# Reshaping a nanobody against an XRE family regulator

The nanobody mainly covered a short helix and an adjoining loop on its target, an XRE family transcriptional regulator from Nitrobacteraceae. This surface mixed charged side chains with nonpolar patches.

Target sequence: MVNVAAPIITPAQLRAARAWLGWTQMELSARAGVSKRPIVRYELGRSVPHPETLAALQRALESAGIRFHFVGMMGKGISVL

Starting nanobody: EVQLVESGGGLVQPGGSLRLSCAASGVTFRNSIMGWFRQAPGKGREFVATHESGPTGSRTNYADSVKGRFTISRDNAGNSVYLQMNSLRAEDTAVYYCLFLPLGGHPRSRNSEYWGQGTQVTVSS

At the start, the binder lay against M26, E27, A30 and R31 of the target helix and G33, V34 and S35 of the loop. All structures and binding outcomes here came from a computational model, not from measurement.

Each variant was built on and compared with the baseline, the best design so far. Changed positions belong to the binder, and the residues they touched belong to the target. Numbering runs sequentially along each chain rather than by an antibody scheme.

## Variant 1

The changes were F to S at position 29 and R to S at 30 in CDR1, and P to G at 107 in CDR3. F29 and R30 had no steady contacts, while P107 grazed L21 and A64. Together, the changes improved predicted binding, and this variant became the baseline.

None of the new residues held a contact, but the pose shifted. Binder T50 and F47 gained backbone-directed hydrogen bonds to target A30 and S35, respectively, and binder I33 settled against A30. Some packing by binder F37, R45 and F47 was lost. The gain probably came indirectly, through this repositioning.

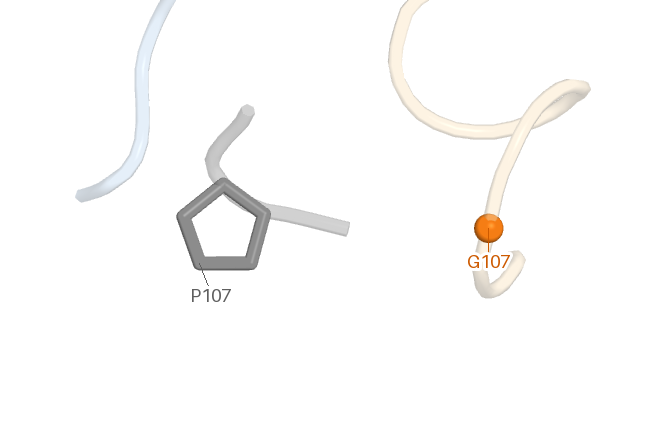
P to G at position 107, with the old side chain gray and the new orange; target residues would be blue, but none is close enough to draw. Here and below, any dashes link polar atoms that lie close in one sampled model; a bond that most other predictions lack is treated as absent in the text.

## Variant 2

T to I at position 50 in CDR2 accompanied R to H at 110 in CDR3. T50 rested on A30 and hydrogen-bonded to its backbone, while R110 brushed L21, G22 and E27. The model estimated that the pair greatly diminished binding.

I50 only grazed A30, and H110 only G22. Hydrogen bonds from binder F47 and N61 also disappeared. Isoleucine lacks threonine's hydroxyl, a plausible cause, though the changes were not separated.

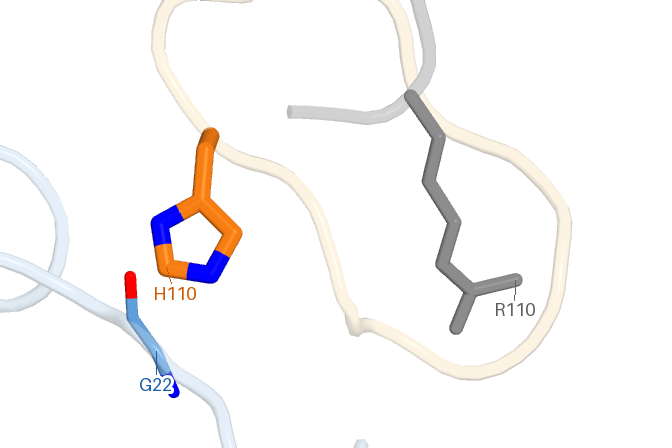
R to H at position 110, with target G22.

## Variant 3

This variant combined I to T at position 33 in CDR1 with L to R at 101 and L to Y at 103 in CDR3. I33 lay against A30 and R31, L101 against M26 and E27, and L103 against E27. With these applied, predicted binding was sharply reduced.

The model could not place the binder reliably. More polar side chains may have disrupted the nonpolar packing on the helix.

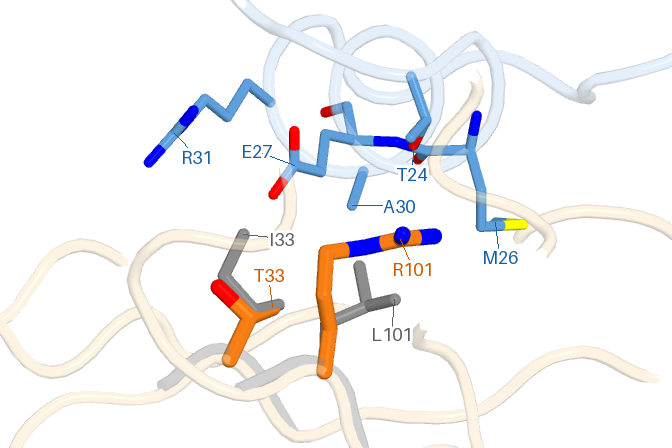
L to R at position 101 and I to T at 33, with target M26, E27, A30 and R31.

## Variant 4

The change was P to D at position 102 in CDR3, where proline lightly touched E27. The mutant was expected to bind more avidly than the baseline, and replaced it.

D102 made no steady contact, and binder I33 lost its packing on target R31, so the contacts did not explain the gain. Removing proline may have let the loop relax.

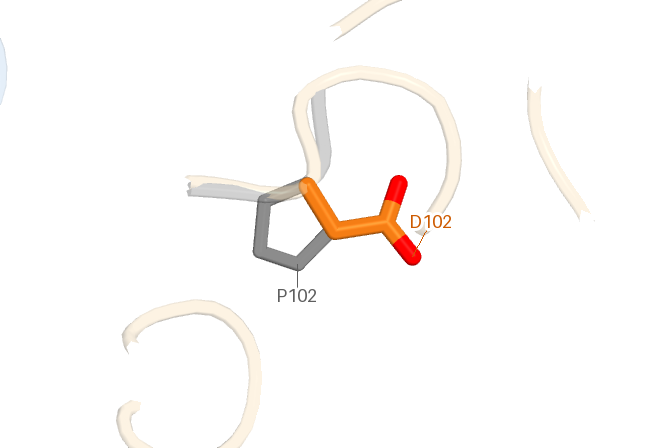
P to D at position 102, with no target residue close enough to draw.

## Variant 5

I to D at position 33 came with G to Q at 107. I33 rested on A30, and G107 skimmed G22. With both acquired, the modelled complex was much less stable.

No dependable pose emerged. A carboxylate would poorly suit alanine's methyl group, although glutamine could also have constrained CDR3.

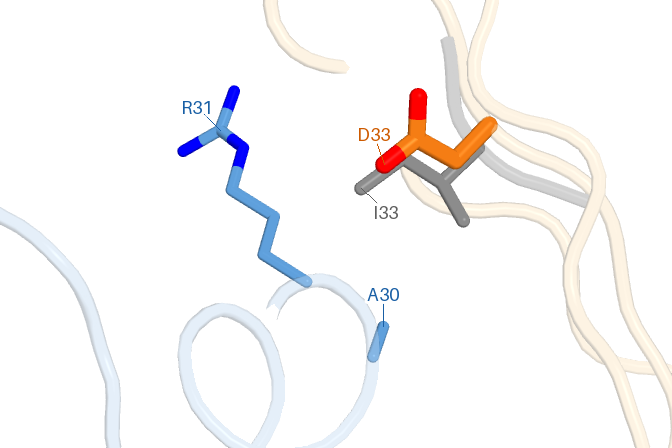
I to D at position 33, with target A30 and R31.

## Variant 6

The changes were I to F at position 33, T to L at 50 and L to Y at 101. I33 and T50 met A30, the latter with a hydrogen bond, and L101 met M26 and E27. Introducing them severely impaired predicted binding.

The binder's placement became uncertain. Larger side chains may have crowded the helix, and leucine could not supply threonine's hydrogen bond.

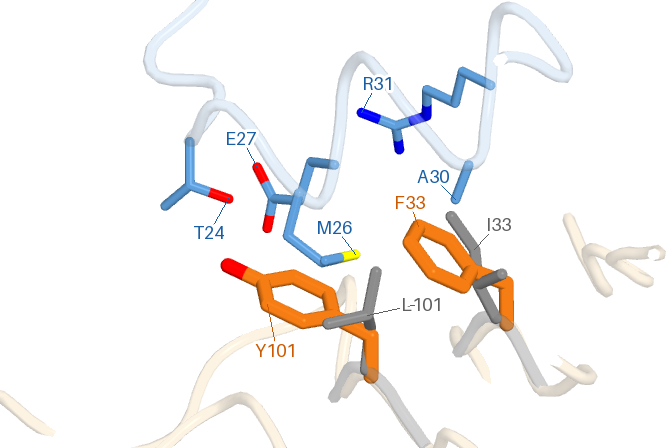
L to Y at position 101 and I to F at 33, with target M26, E27, A30 and R31.

## Variant 7

L to D at position 101 was paired with L to F at 103. L101 covered M26 and E27, and L103 now covered E27 and R31. The model estimated a large drop in binding.

It found no convincing arrangement. Aspartate would have put a negative charge near E27, but phenylalanine's bulk might also have mattered.

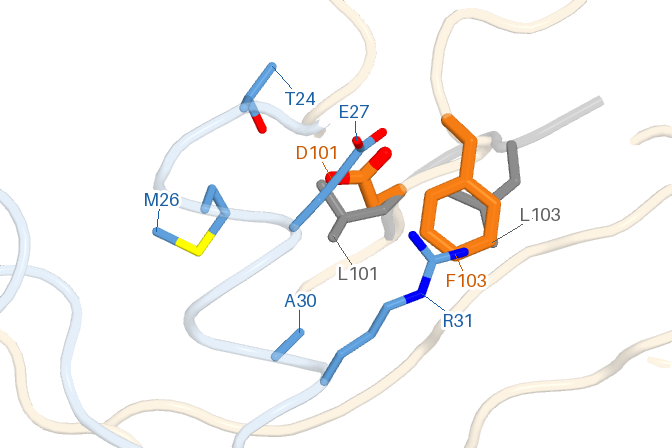
L to F at position 103 and L to D at 101, with target M26, E27, A30 and R31.

## Variant 8

The change was E to V at position 113 in CDR3, where glutamate leaned on M26. With valine in place, predicted binding was greatly reduced.

The pose was unresolved. Although valine is nonpolar like methionine, its short, branched side chain may have lacked the reach or altered the loop.

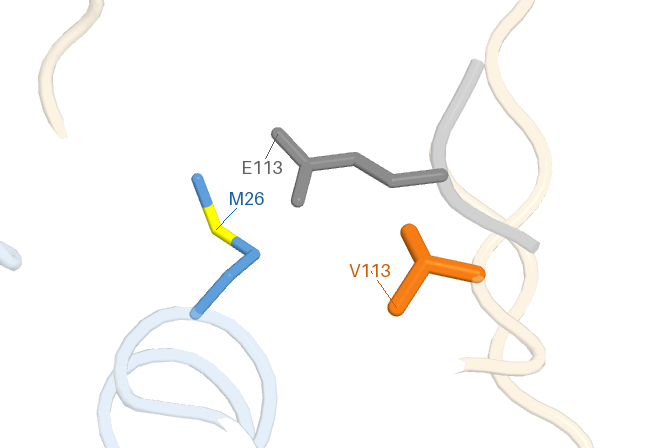
E to V at position 113, with target M26.

## Variant 9

L to F at position 101 joined L to I at 103, replacing the leucines that spanned M26, E27 and R31. This mutant was expected to bind far less avidly than the baseline.

The model settled on no reliable pose. Both replacements were hydrophobic, which suggested that shape mattered too.

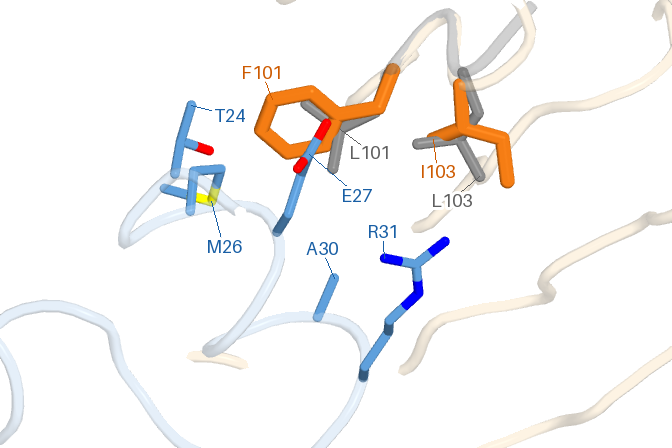
L to F at position 101 and L to I at 103, with target M26, E27, A30 and R31.

## Variant 10

L to F at position 101 was tried alone, at the contact with M26 and E27. Once the binder acquired it, the computed complex was far less stable.

Again the pose was uncertain. This change sufficed for a large loss, so variant 9 revealed little about isoleucine at 103. A rigid ring presumably fitted the helix less well than leucine.

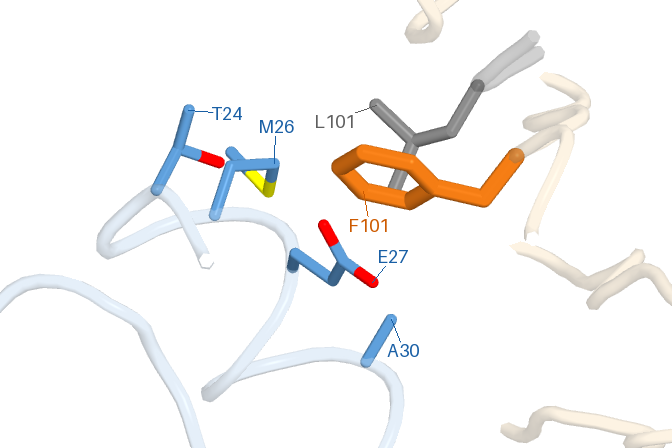
L to F at position 101, with target T24, M26, E27 and A30.

## Variant 11

The changes were L to S at position 101, L to Q at 103 and G to N at 107. The leucines lay along M26, E27 and R31, and G107 brushed G22. Together, the changes strongly impaired predicted binding.

No trustworthy pose remained. The polar replacements probably gave up the leucines' snug packing, though no single cause could be assigned.

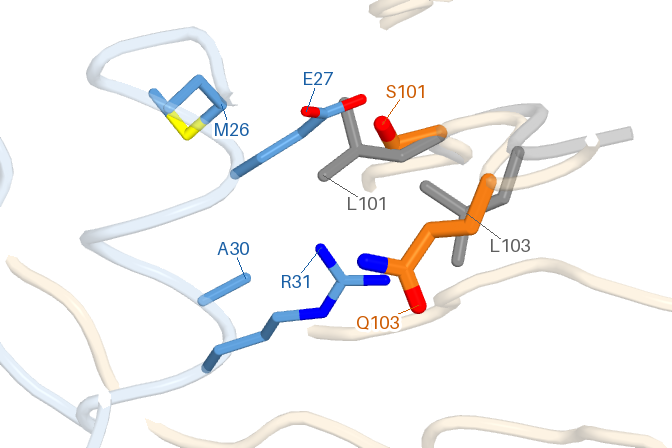
L to Q at position 103 and L to S at 101, with target M26, E27, A30 and R31.

## Variant 12

E to L at position 52 in CDR2 accompanied L to K at 103 and G to E at 107. E52 formed a salt bridge with R31, L103 rested on E27 and R31, and G107 grazed G22. The model estimated much weaker binding.

L52 kept only packing against R31, and E107 had no steady contact. K103 formed a salt bridge with E27 but also sat near the positive R31. That repulsion and the lost bridge at 52 may have outweighed the new pairing.

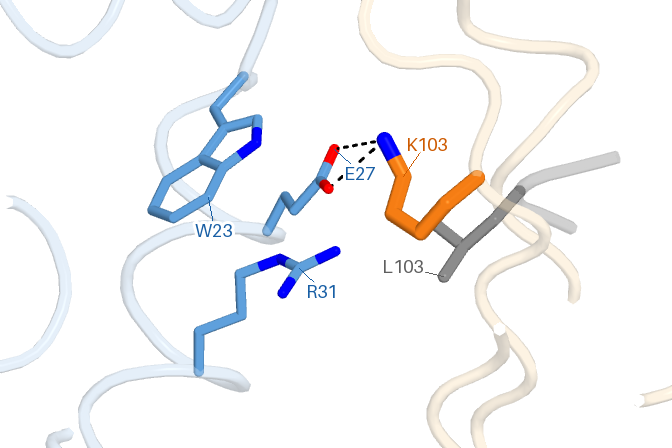
L to K at position 103, with target W23, E27 and R31.

## Variant 13

N to S at position 111 came with S to K at 112, both in CDR3. Neither old residue had a steady contact in the baseline. With the pair applied, predicted binding was enhanced, and this variant became the baseline.

S111 nestled against E27 and hydrogen-bonded to it, while K112 held no contact. A small hydroxyl suits a carboxylate and may explain the gain, although lysine's added positive charge could have contributed.

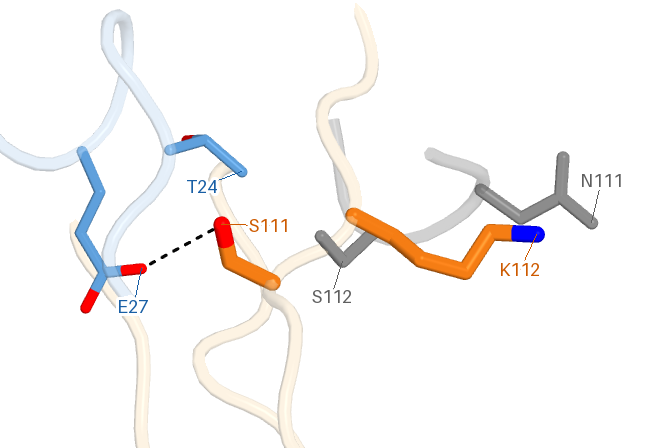
N to S at position 111 and S to K at 112, with target T24 and E27.

## Variant 14

The change was R to I at position 110, where arginine skimmed T24. The mutant was expected to bind about as well as the baseline, which was retained.

I110 grazed T24 just as lightly. This peripheral position apparently needed no charge, which also pointed toward position 50 as the likelier problem in variant 2.

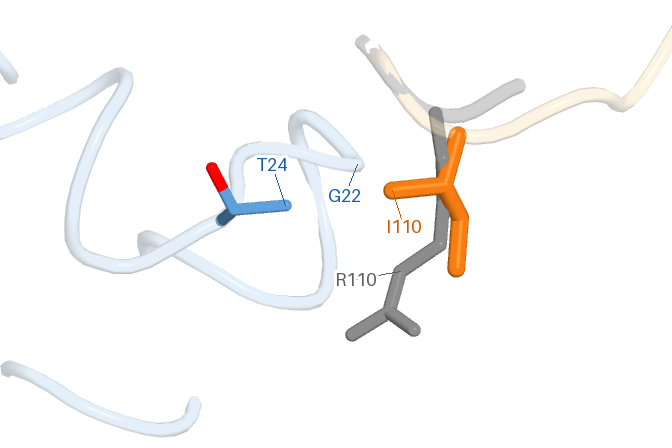
R to I at position 110, with target G22 and T24.

## Variant 15

E to Y at position 113 replaced the glutamate lying against M26. With tyrosine there, the modelled complex was much less stable.

The binder could not be positioned with confidence. Since valine had fared similarly, glutamate's charge or flexibility may have mattered, though its contact with M26 did not explain why.

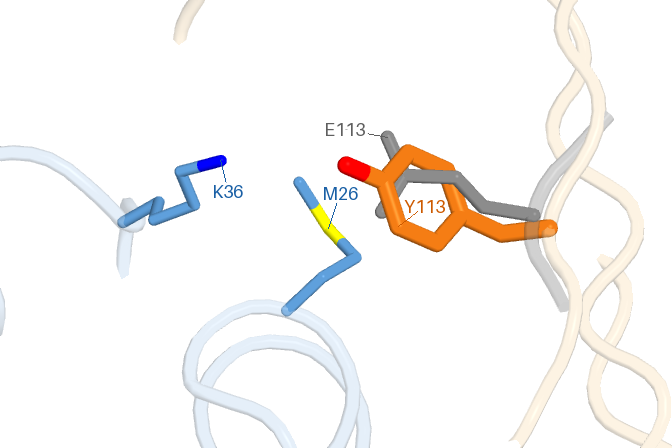
E to Y at position 113, with target M26 and K36.

## Variant 16

T to M at position 50 replaced the threonine that touched A30 and hydrogen-bonded to its backbone. This change markedly impaired predicted binding.

M50 still pressed against A30, joined by binder F47, but the hydrogen bond was gone. Isoleucine, leucine and methionine all lack a hydroxyl and are larger, suggesting that the site favored a small hydrogen-bond donor.

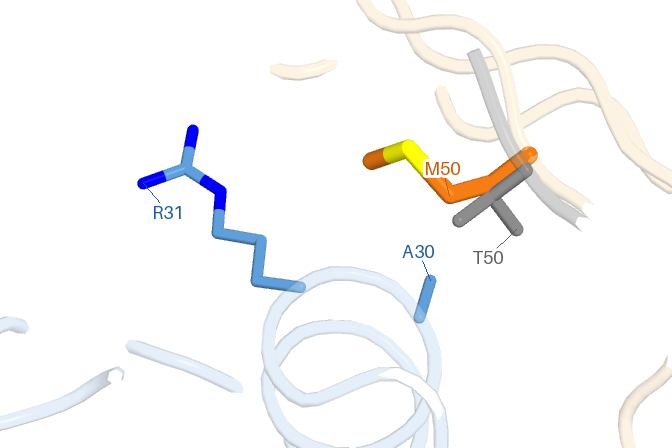
T to M at position 50, with target A30 and R31.

## Variant 17

The change was R to D at position 59 in CDR2, where arginine lightly touched R31. The model estimated that it diminished binding.

D59 made no steady contact, so reversing the charge produced no salt bridge. The contacts left the loss unexplained.

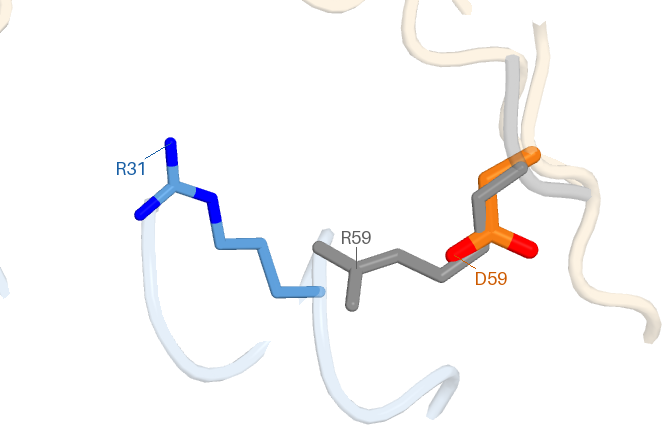
R to D at position 59, with target R31.

## Variant 18

R to K at position 110 accompanied S to L at 111. R110 grazed T24, and S111 hydrogen-bonded to E27. With both applied, predicted binding was greatly reduced.

K110 held no contact, and L111 merely brushed G22 and E27. Because position 110 had tolerated isoleucine, losing serine's hydrogen bond was the likelier cause.

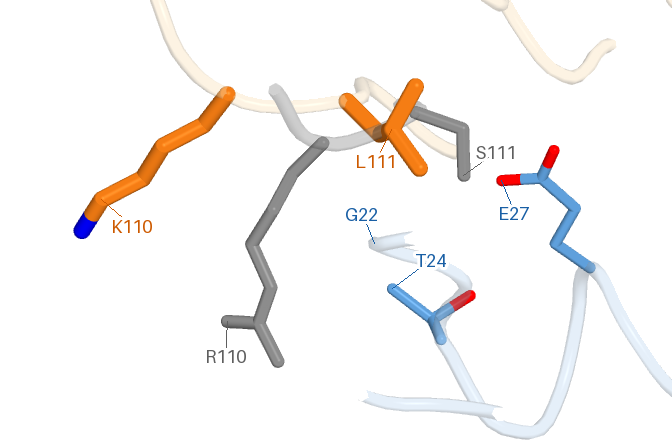
S to L at position 111 and R to K at 110, with target G22, T24 and E27.

## What this target wants from a binder

Variant 13 was the best overall, carrying S29, S30, D102, G107, S111 and K112. It was predicted to bind far better than the starting nanobody, with moderate confidence in its interface.

Final nanobody: EVQLVESGGGLVQPGGSLRLSCAASGVTSSNSIMGWFRQAPGKGREFVATHESGPTGSRTNYADSVKGRFTISRDNAGNSVYLQMNSLRAEDTAVYYCLFLDLGGHGRSRSKEYWGQGTQVTVSS

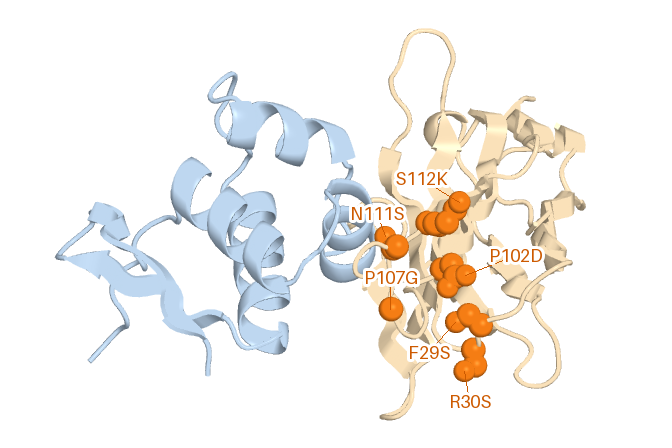
The final complex, with the target pale blue, the binder pale orange and side chains that differ from the start as orange spheres.

The predictions favored aliphatic packing along the target helix: binder L101 on M26 and E27, L103 on E27 and R31, and I33 on A30 and R31. They also favored small hydroxyl side chains, with binder T50 bonding to the backbone of A30 and S111 to E27. Binder E52 paired with target R31, and E113 was best kept beside M26. Only for positions 50, 101 and 113 did single changes confirm these preferences within the model.

The binder's framework completed the interface, with F47 along the target's G33 to S35 loop, N61 at R31 and G33, and W115 on M26, though none was varied.

The predictions argued against aromatic rings at 101 and 113, larger nonpolar replacements for the hydroxyls, and charges placed merely because an opposite charge lay nearby. The computed gains came from positions that had little or no target contact, while the established core was left intact.